Target, a terminase from Hyphomicrobiales: MRGSRVRGRKPNEIAAGSSPIGTVPRPPAWLSADAKREWKRVAPILVERGHLEDADLSILANCCDAFGTMVAMARKIETEGATIPNARGELKRNPATGIKNEAAIRHKQLCAELGLTPVSRARSNFKVANDDDLSFLD

Starting design, an 86-residue minibinder: PSIREISEEILKEYGLSFEEQVFSNMLAIIFDINGENFTLFLRRAKKPDEVIVQILGYDDNQEPEPVLKSDFKRLFKEYVEKMINR

Predicted complex (target, then binder):
């Protein structure tokens, strides 16, 4: 019988019931259509990298929700204009501009936390798969 | 033809534009039908004559399932026709 040698884990590894999600999880039903589009774009990237675990799902949902809010407000501004009249006919800033900008900032921050920016991606040393990896489709 | 080629041929047959993202054990094919976005995920199955298929639409979020490669063309074509006619 070959003996096995137990080795210590690296300090940054977690073993107890935690593992990367291996398939693209369904987006939460409460996300808007635009937020679900962002989920379908981002979740596969995280799954491929092995960087998506159950604990990350709320952060991912919030990231996608920020994107959906940003897009919805951008459409509202396009329809209403960046300024709108008050009761006296004076042009004031459309409140949607502030909501859009705040959502864009949250989206950027959450993308960085998920490793989806150039800086955070470089720290991971991730290598992109090529077509040769798809032989299982033959 | 490969499952990838079959997928592309079906989408082209119905006049649908698509984009692809290649991963180490998965192919994502992204396409729109009537303004609705869909993603077909194709993953390695345990059996070599199967492929794991998952399609995520806005309202039709499927779990990944093994599908015989020999059945894939018929099943994906039926799915696309169903979505076009919705």
């Amino acid at each position: 019988m070959r003996g096995s040698r137990v080795r210590g884990r690296k300090p940054n590894e977690i073993a107890a019931g935690s593992s990367p999600i291996g398939t693209v999880p369904r987006p939460p039903a409460w996300l808007s259509a635009d937020a679900k589009r962002e989920w379908k774009r981002v979740a596969p990237i995280l799954v491929e990298r092995g960087h998506l675990e159950d604990a990350d799902l709320s952060i991912l949902a919030n990231c996608c929700d920020a994107f959906g809010t940003m897009v919805a407000m951008a459409r509202k501004i396009e329809t209403e204009g960046a300024t709108i009249p008050n009761a006296r006919g004076e042009l004031k800033r459309n409140p949607a501009t502030g909501i859009k900008n705040e959502a864009a900032i949250r989206h950027k921050q959450l993308c960085a936390e998920l490793g989806l920016t150039p800086v955070s991606r470089a720290r991971s040393n991730f290598k992109v798969a090529n077509d040769d990896d798809l032989s299982f489709l033959d | 033809p490969s499952i990838r080629e079959i997928s592309e041929e079906i989408l082209k047959e119905y006049g649908l534009s698509f984009e692809e993202q290649v991963f180490s054990n998965m192919l994502a094919i992204i396409f729109d039908i009537n303004g609705e976005n869909f993603t077909l995920f194709l993953r390695r199955a345990k059996k070599p004559d199967e492929v794991i298929v998952q399609i995520l639409g806005y309202d039709d979020n499927q779990e990944p399932e093994p599908v015989l490669k020999s059945d894939f063309k018929r099943l994906f074509k039926e799915y696309v026709e169903k979505m076009i006619n919705r």

The site had three parts: a target loop from Gly22 to Pro27, a helix presenting Arg37, Lys40, Pro44 and Glu48, and a C-terminal segment where Leu134, Phe136 and Leu137 lay among aspartates. The binder met these mainly with its strands and loops, while its helices also reached the C-terminal segment. All structures and effects on binding were estimates from a structure prediction model, presumably reasonable but never measured.

## Step 1: F41I

In the starting design, Phe41 on the third strand rested against target Val24 and Pro44. Replacing it with isoleucine reduced predicted binding, and the mutation was dropped. The variant could not be placed reliably on the target. The shorter, branched side chain may have spanned the gap between the target's loop and helix less well.

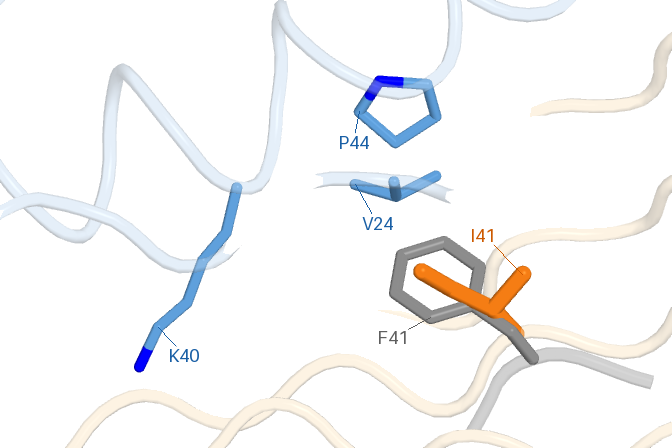
F41I beside target Val24, Lys40 and Pro44, with the old side chain gray, the new one orange and the target's residues blue. Throughout, dashed lines are the polar contacts of just the one model drawn; the discussion ignores those that don't recur across predictions.

## Step 2: V22K

Binder Val22, on the first strand, touched target Asn130 and Leu134. With lysine there, predicted binding improved, and the variant became the working design.

Lys22 still lay against target Leu134, though binder Arg4 no longer did. Farther away, binder Asp32 gained a salt bridge to target Arg37, and binder Tyr58 gained packing and a backbone hydrogen bond with target Lys36. Lysine probably suited this acidic segment by adding positive charge while keeping a hydrocarbon stem for packing.

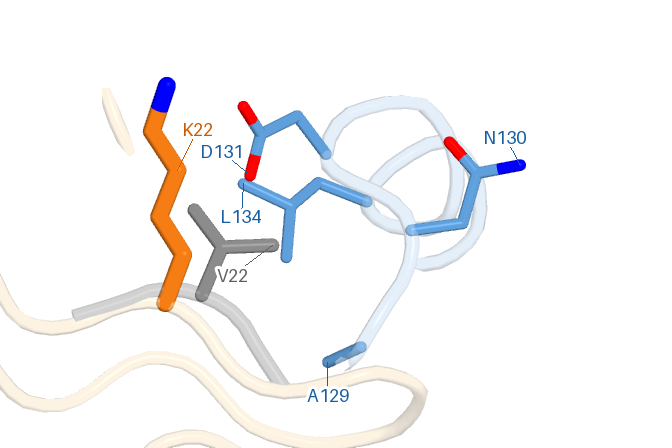
V22K with target Ala129, Asn130, Asp131 and Leu134.

## Step 3: N61D

Asn61, in a binder loop against target Arg26 and Pro27, was changed to aspartate. Predicted binding was reduced, so asparagine stayed. Asp61 only grazed the arginine, and other contacts shifted, with binder Tyr58 losing its packing against target Ala33 and its hydrogen bond to Lys36. The added charge formed no salt bridge and seemed instead to unsettle the loop.

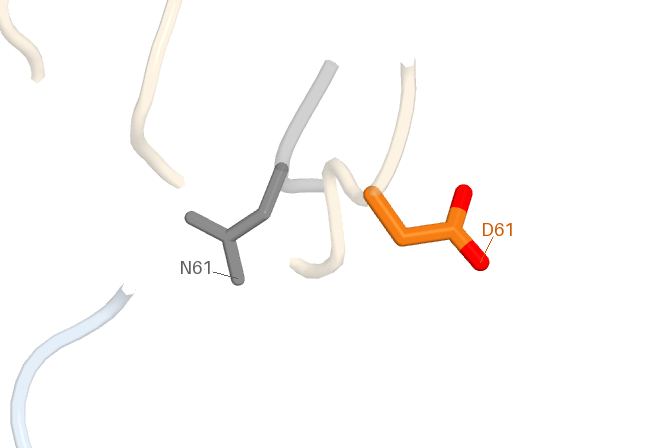
N61D, with the old binder laid onto the new pose and no target residue close enough to draw.

## Step 4: F41M

Methionine replaced binder Phe41, whose ring contacted target Val24 and Pro44. This greatly reduced predicted binding and was not kept. No dependable pose emerged. Methionine is hydrophobic too, but its flexible chain may have been a poor substitute for a broad, rigid ring.

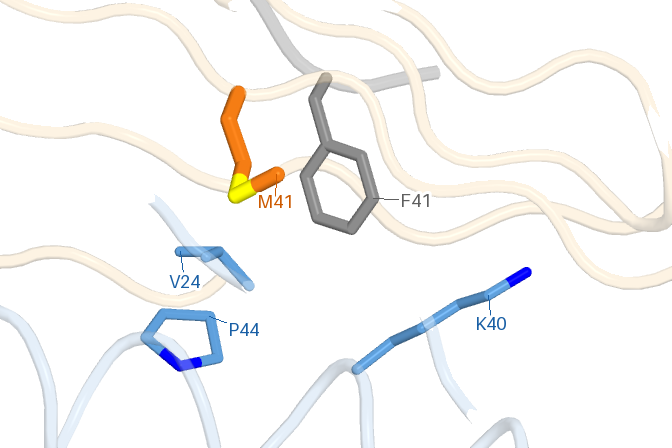
F41M with target Val24, Lys40 and Pro44.

## Step 5: F41I

Binder Phe41, still against target Val24 and Pro44, was again changed to isoleucine, now with V22K present. The reduction in predicted binding was large, and phenylalanine remained. The binder's placement was again uncertain, suggesting that the interface still depended on the ring at this stage.

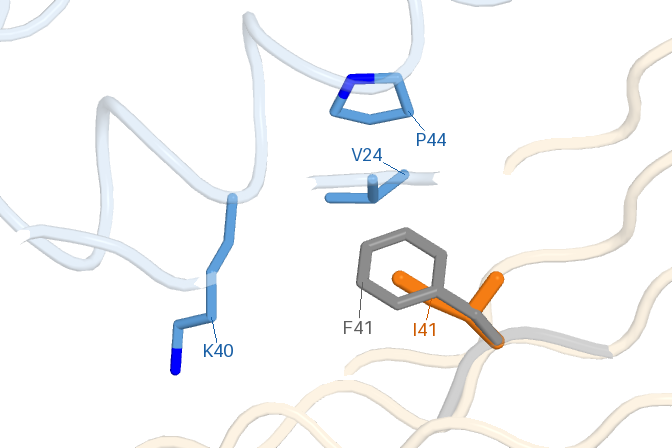
The F41I variant laid onto the earlier design's pose, with target Val24, Lys40 and Pro44.

## Step 6: N37E

On the binder's third strand, Asn37 leaned on target Arg37 and hydrogen-bonded to target Lys40 through both backbone and side chain. Glutamate in its place sharply reduced predicted binding and was discarded. The complex was too uncertain for contacts to be read. Although an acid complements these basic neighbors, the longer side chain may have spoiled the hydrogen-bond geometry.

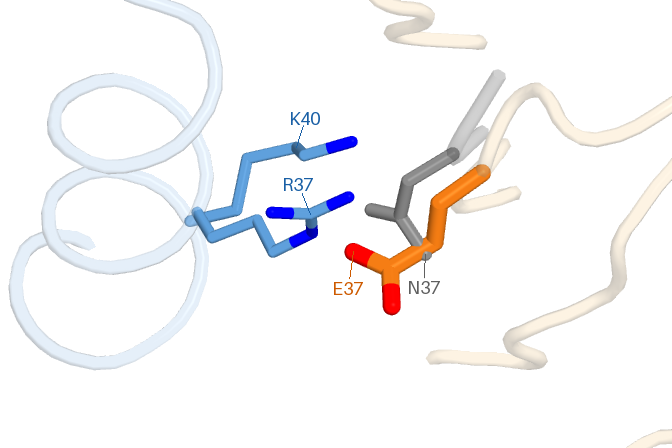
N37E with target Arg37 and Lys40.

## Step 7: L56W

Tryptophan was substituted for Leu56 on the binder's fourth strand, which held target Lys40 through packing and a backbone hydrogen bond. Predicted binding was strongly reduced, and leucine was retained. The variant had no reliable pose, plausibly because the bulky indole did not fit between the target's loop and helix.

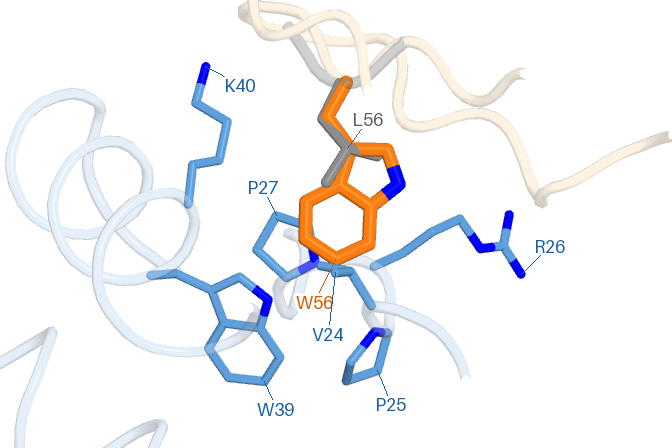
The L56W variant laid onto the earlier design's pose, with target Val24 through Pro27, Trp39 and Lys40.

## Step 8: E63V

Binder loop residue Glu63 lay along target Arg26 and formed a salt bridge with it. Mutation to valine reduced predicted binding, leaving the working design as it was. Val63 hardly reached the arginine, and loss of the charge pair was the likely cost.

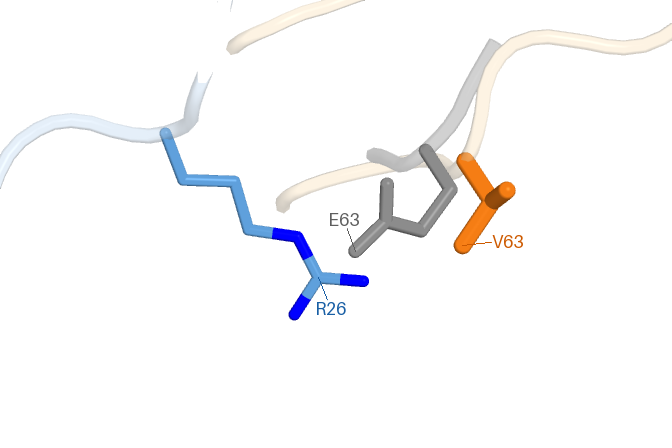
E63V with target Arg26.

## Step 9: Q62N

The neighboring binder residue, Gln62, made only glancing contact with target Arg26. When it was shortened to asparagine, predicted binding was reduced, and the mutation was set aside. Asn62 touched the arginine just as faintly, so the contacts did not explain the result.

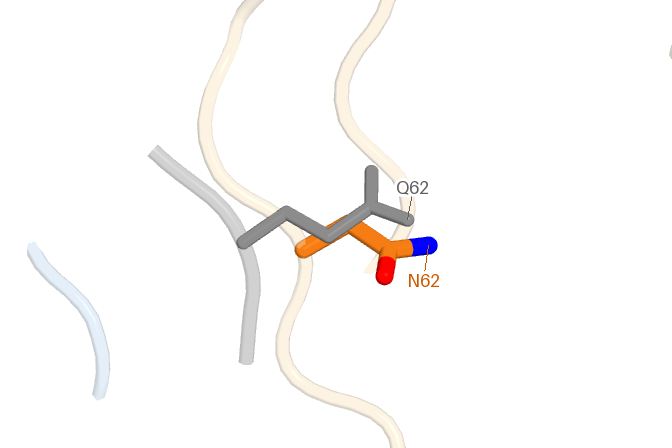
Q62N, with no target residue near enough to be drawn.

## Step 10: I30H

Ile30, on the binder's second strand, had no persistent contact with the target. Histidine here improved predicted binding and was carried forward. His30 brushed target Lys40 and Arg41, while binder Gln21 gained packing against that arginine. A polar side chain may have suited this charged edge better, although such light contacts left the reason uncertain.

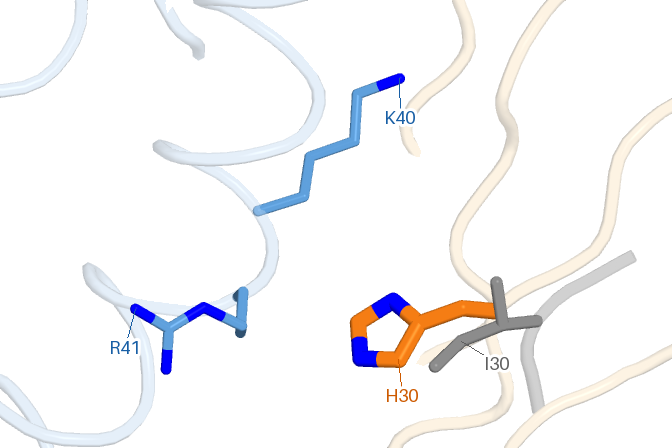
I30H with target Lys40 and Arg41.

## Step 11: F23H

Histidine replaced Phe23, a binder loop residue covering target Pro44, Ile45 and Glu48. The variant showed reduced predicted binding and was not adopted. His23 kept the same neighbors and added a hydrogen bond to target Glu48. That bond apparently did not make up for placing a smaller, more polar ring over the nonpolar proline and isoleucine.

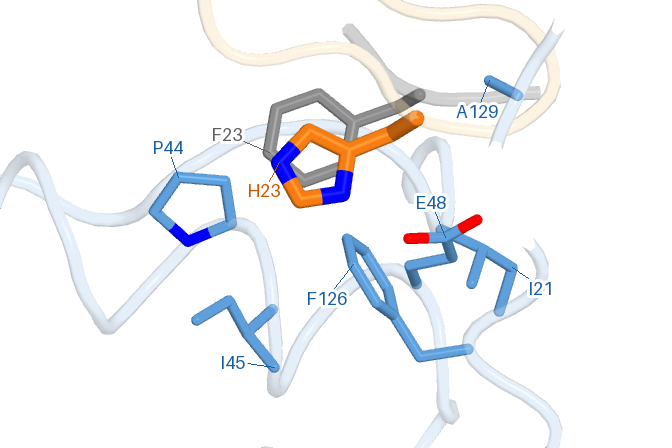
F23H with target residues including Pro44, Ile45 and Glu48.

## Step 12: Q54W

Gln54, on the binder's fourth strand, hydrogen-bonded to the backbone of target Val24. Tryptophan left predicted binding essentially unchanged, and glutamine was kept. Trp54 preserved the bond and added packing against target Thr23 and Val24. Both side chains can donate a hydrogen bond, which may have mattered more than the extra surface.

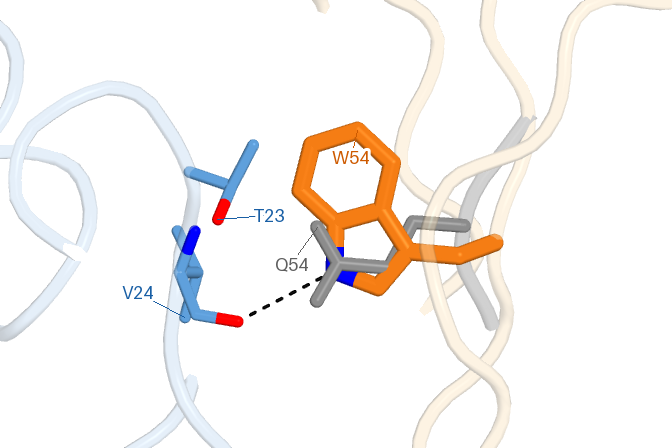
Q54W with target Thr23 and Val24.

## Step 13: R43Y

Binder Arg43, on the third strand, rested against target Gly22 in the working design. Changing it to tyrosine improved predicted binding, and the mutation joined V22K and I30H.

Tyr43 lay on target Thr23 and hydrogen-bonded to the backbone of Val24. Binder Asn61 also gained a backbone hydrogen bond to target Arg26, binder Glu63 packed against that arginine, and binder Met26 reached target Val47. The ring and hydroxyl probably secured the target loop better than a flexible arginine had.

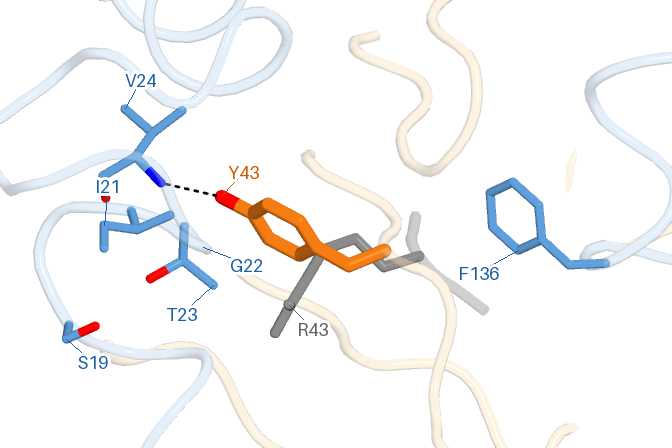
R43Y with target residues including Gly22, Thr23, Val24 and Phe136.

## Step 14: T39E

Thr39, on the binder's third strand against target Lys40, was mutated to glutamate. Predicted binding was reduced, so threonine stayed. Glu39 touched the lysine without forming a salt bridge. Binder Gln21 lost a hydrogen bond to the backbone of target Arg41, although new contacts included a salt bridge from binder Glu19 to target Arg123. The lost bond, or threonine's greater preference for strands, may have outweighed those gains.

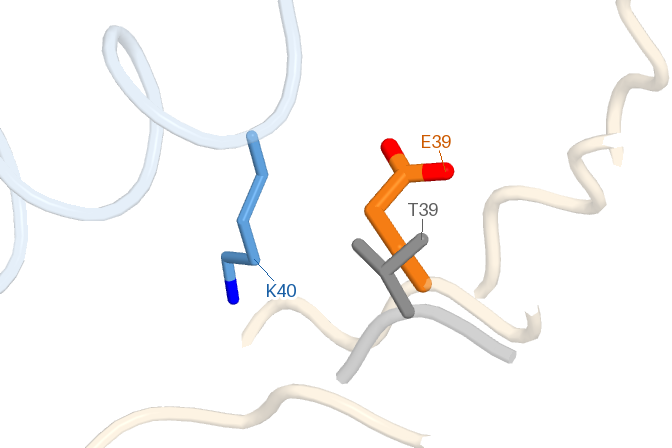
T39E with target Lys40.

## Step 15: R44K

Lysine replaced binder Arg44, a loop residue lying against target Phe136. With predicted binding about unchanged, arginine was retained. Lys44 made the same contact, suggesting that either long, basic side chain could serve.

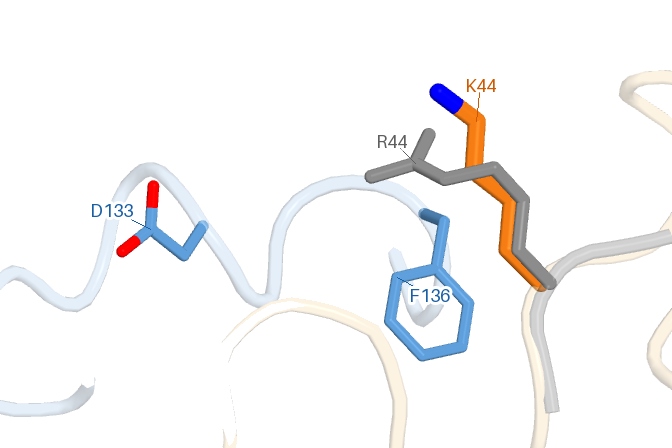
R44K with target Asp133 and Phe136.

## Step 16: F41I

Binder Phe41, now touching target Lys40 as well as Val24 and Pro44, was changed to isoleucine in the design carrying V22K, I30H and R43Y. Predicted binding was roughly unchanged, and phenylalanine was kept.

Ile41 contacted only target Val24. Binder Met26 gained packing against target Glu48, while binder Glu63 lost its packing against target Arg26. Contacts acquired since step 5 may have made the ring less necessary, but that tolerance could not be assigned to I30H or R43Y alone.

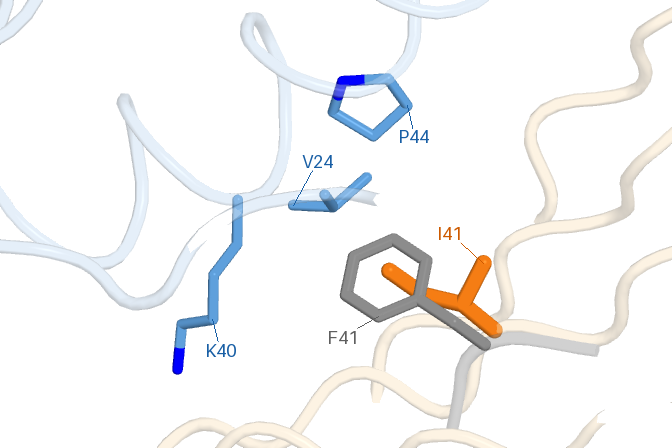
F41I with target Val24, Lys40 and Pro44.

## The resulting design

The best design combined V22K, I30H and R43Y, and its predicted binding was greatly improved over the start. Its interface was modelled with confidence and included salt bridges from binder Arg4 and Lys22 to target Asp131.

Final sequence: PSIREISEEILKEYGLSFEEQKFSNMLAIHFDINGENFTLFLYRAKKPDEVIVQILGYDDNQEPEPVLKSDFKRLFKEYVEKMINR

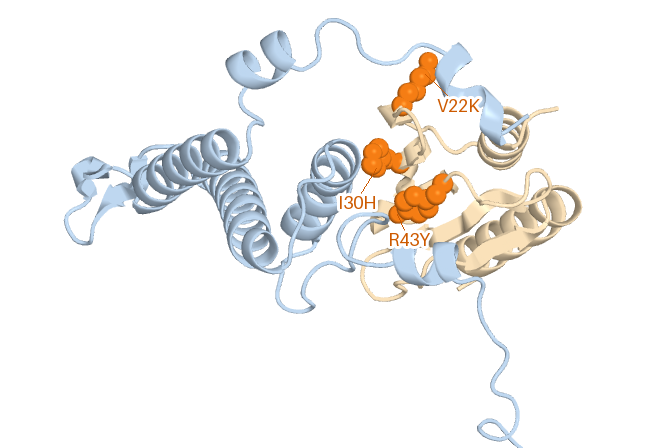
The whole final complex, with the target pale blue, the binder pale orange and side chains that differ from the start as orange spheres.

## What the predictions favored

Along the target helix, the predictions favored close fit over added charge. Around target Lys40, this meant a short amide at binder position 37, threonine at 39 and leucine at 56, with histidine at 30 on the edge. The nonpolar patch around target Pro44 was well served by phenylalanines at binder positions 23 and 41, with isoleucine tolerated at 41 only in the best design.

The target loop favored tyrosine at binder position 43, asparagine at 61, glutamine at 62 and an acid at 63 to pair with target Arg26. Either hydrogen-bond donor tried at binder position 54 sufficed. The target's C-terminal segment favored lysine at binder position 22 and accepted arginine or lysine at 44. Its leucines were covered by binder Ile3, Leu27 and Leu42, which were never varied.

The predictions argued most strongly against glutamate at binder position 37, tryptophan at 56, and removing the ring at 41 without support elsewhere. They also disfavored histidine at 23, valine at 63 and new acids at 39 or 61. A nearby positive charge on the target was not, by itself, enough reason to add a negative one to the binder.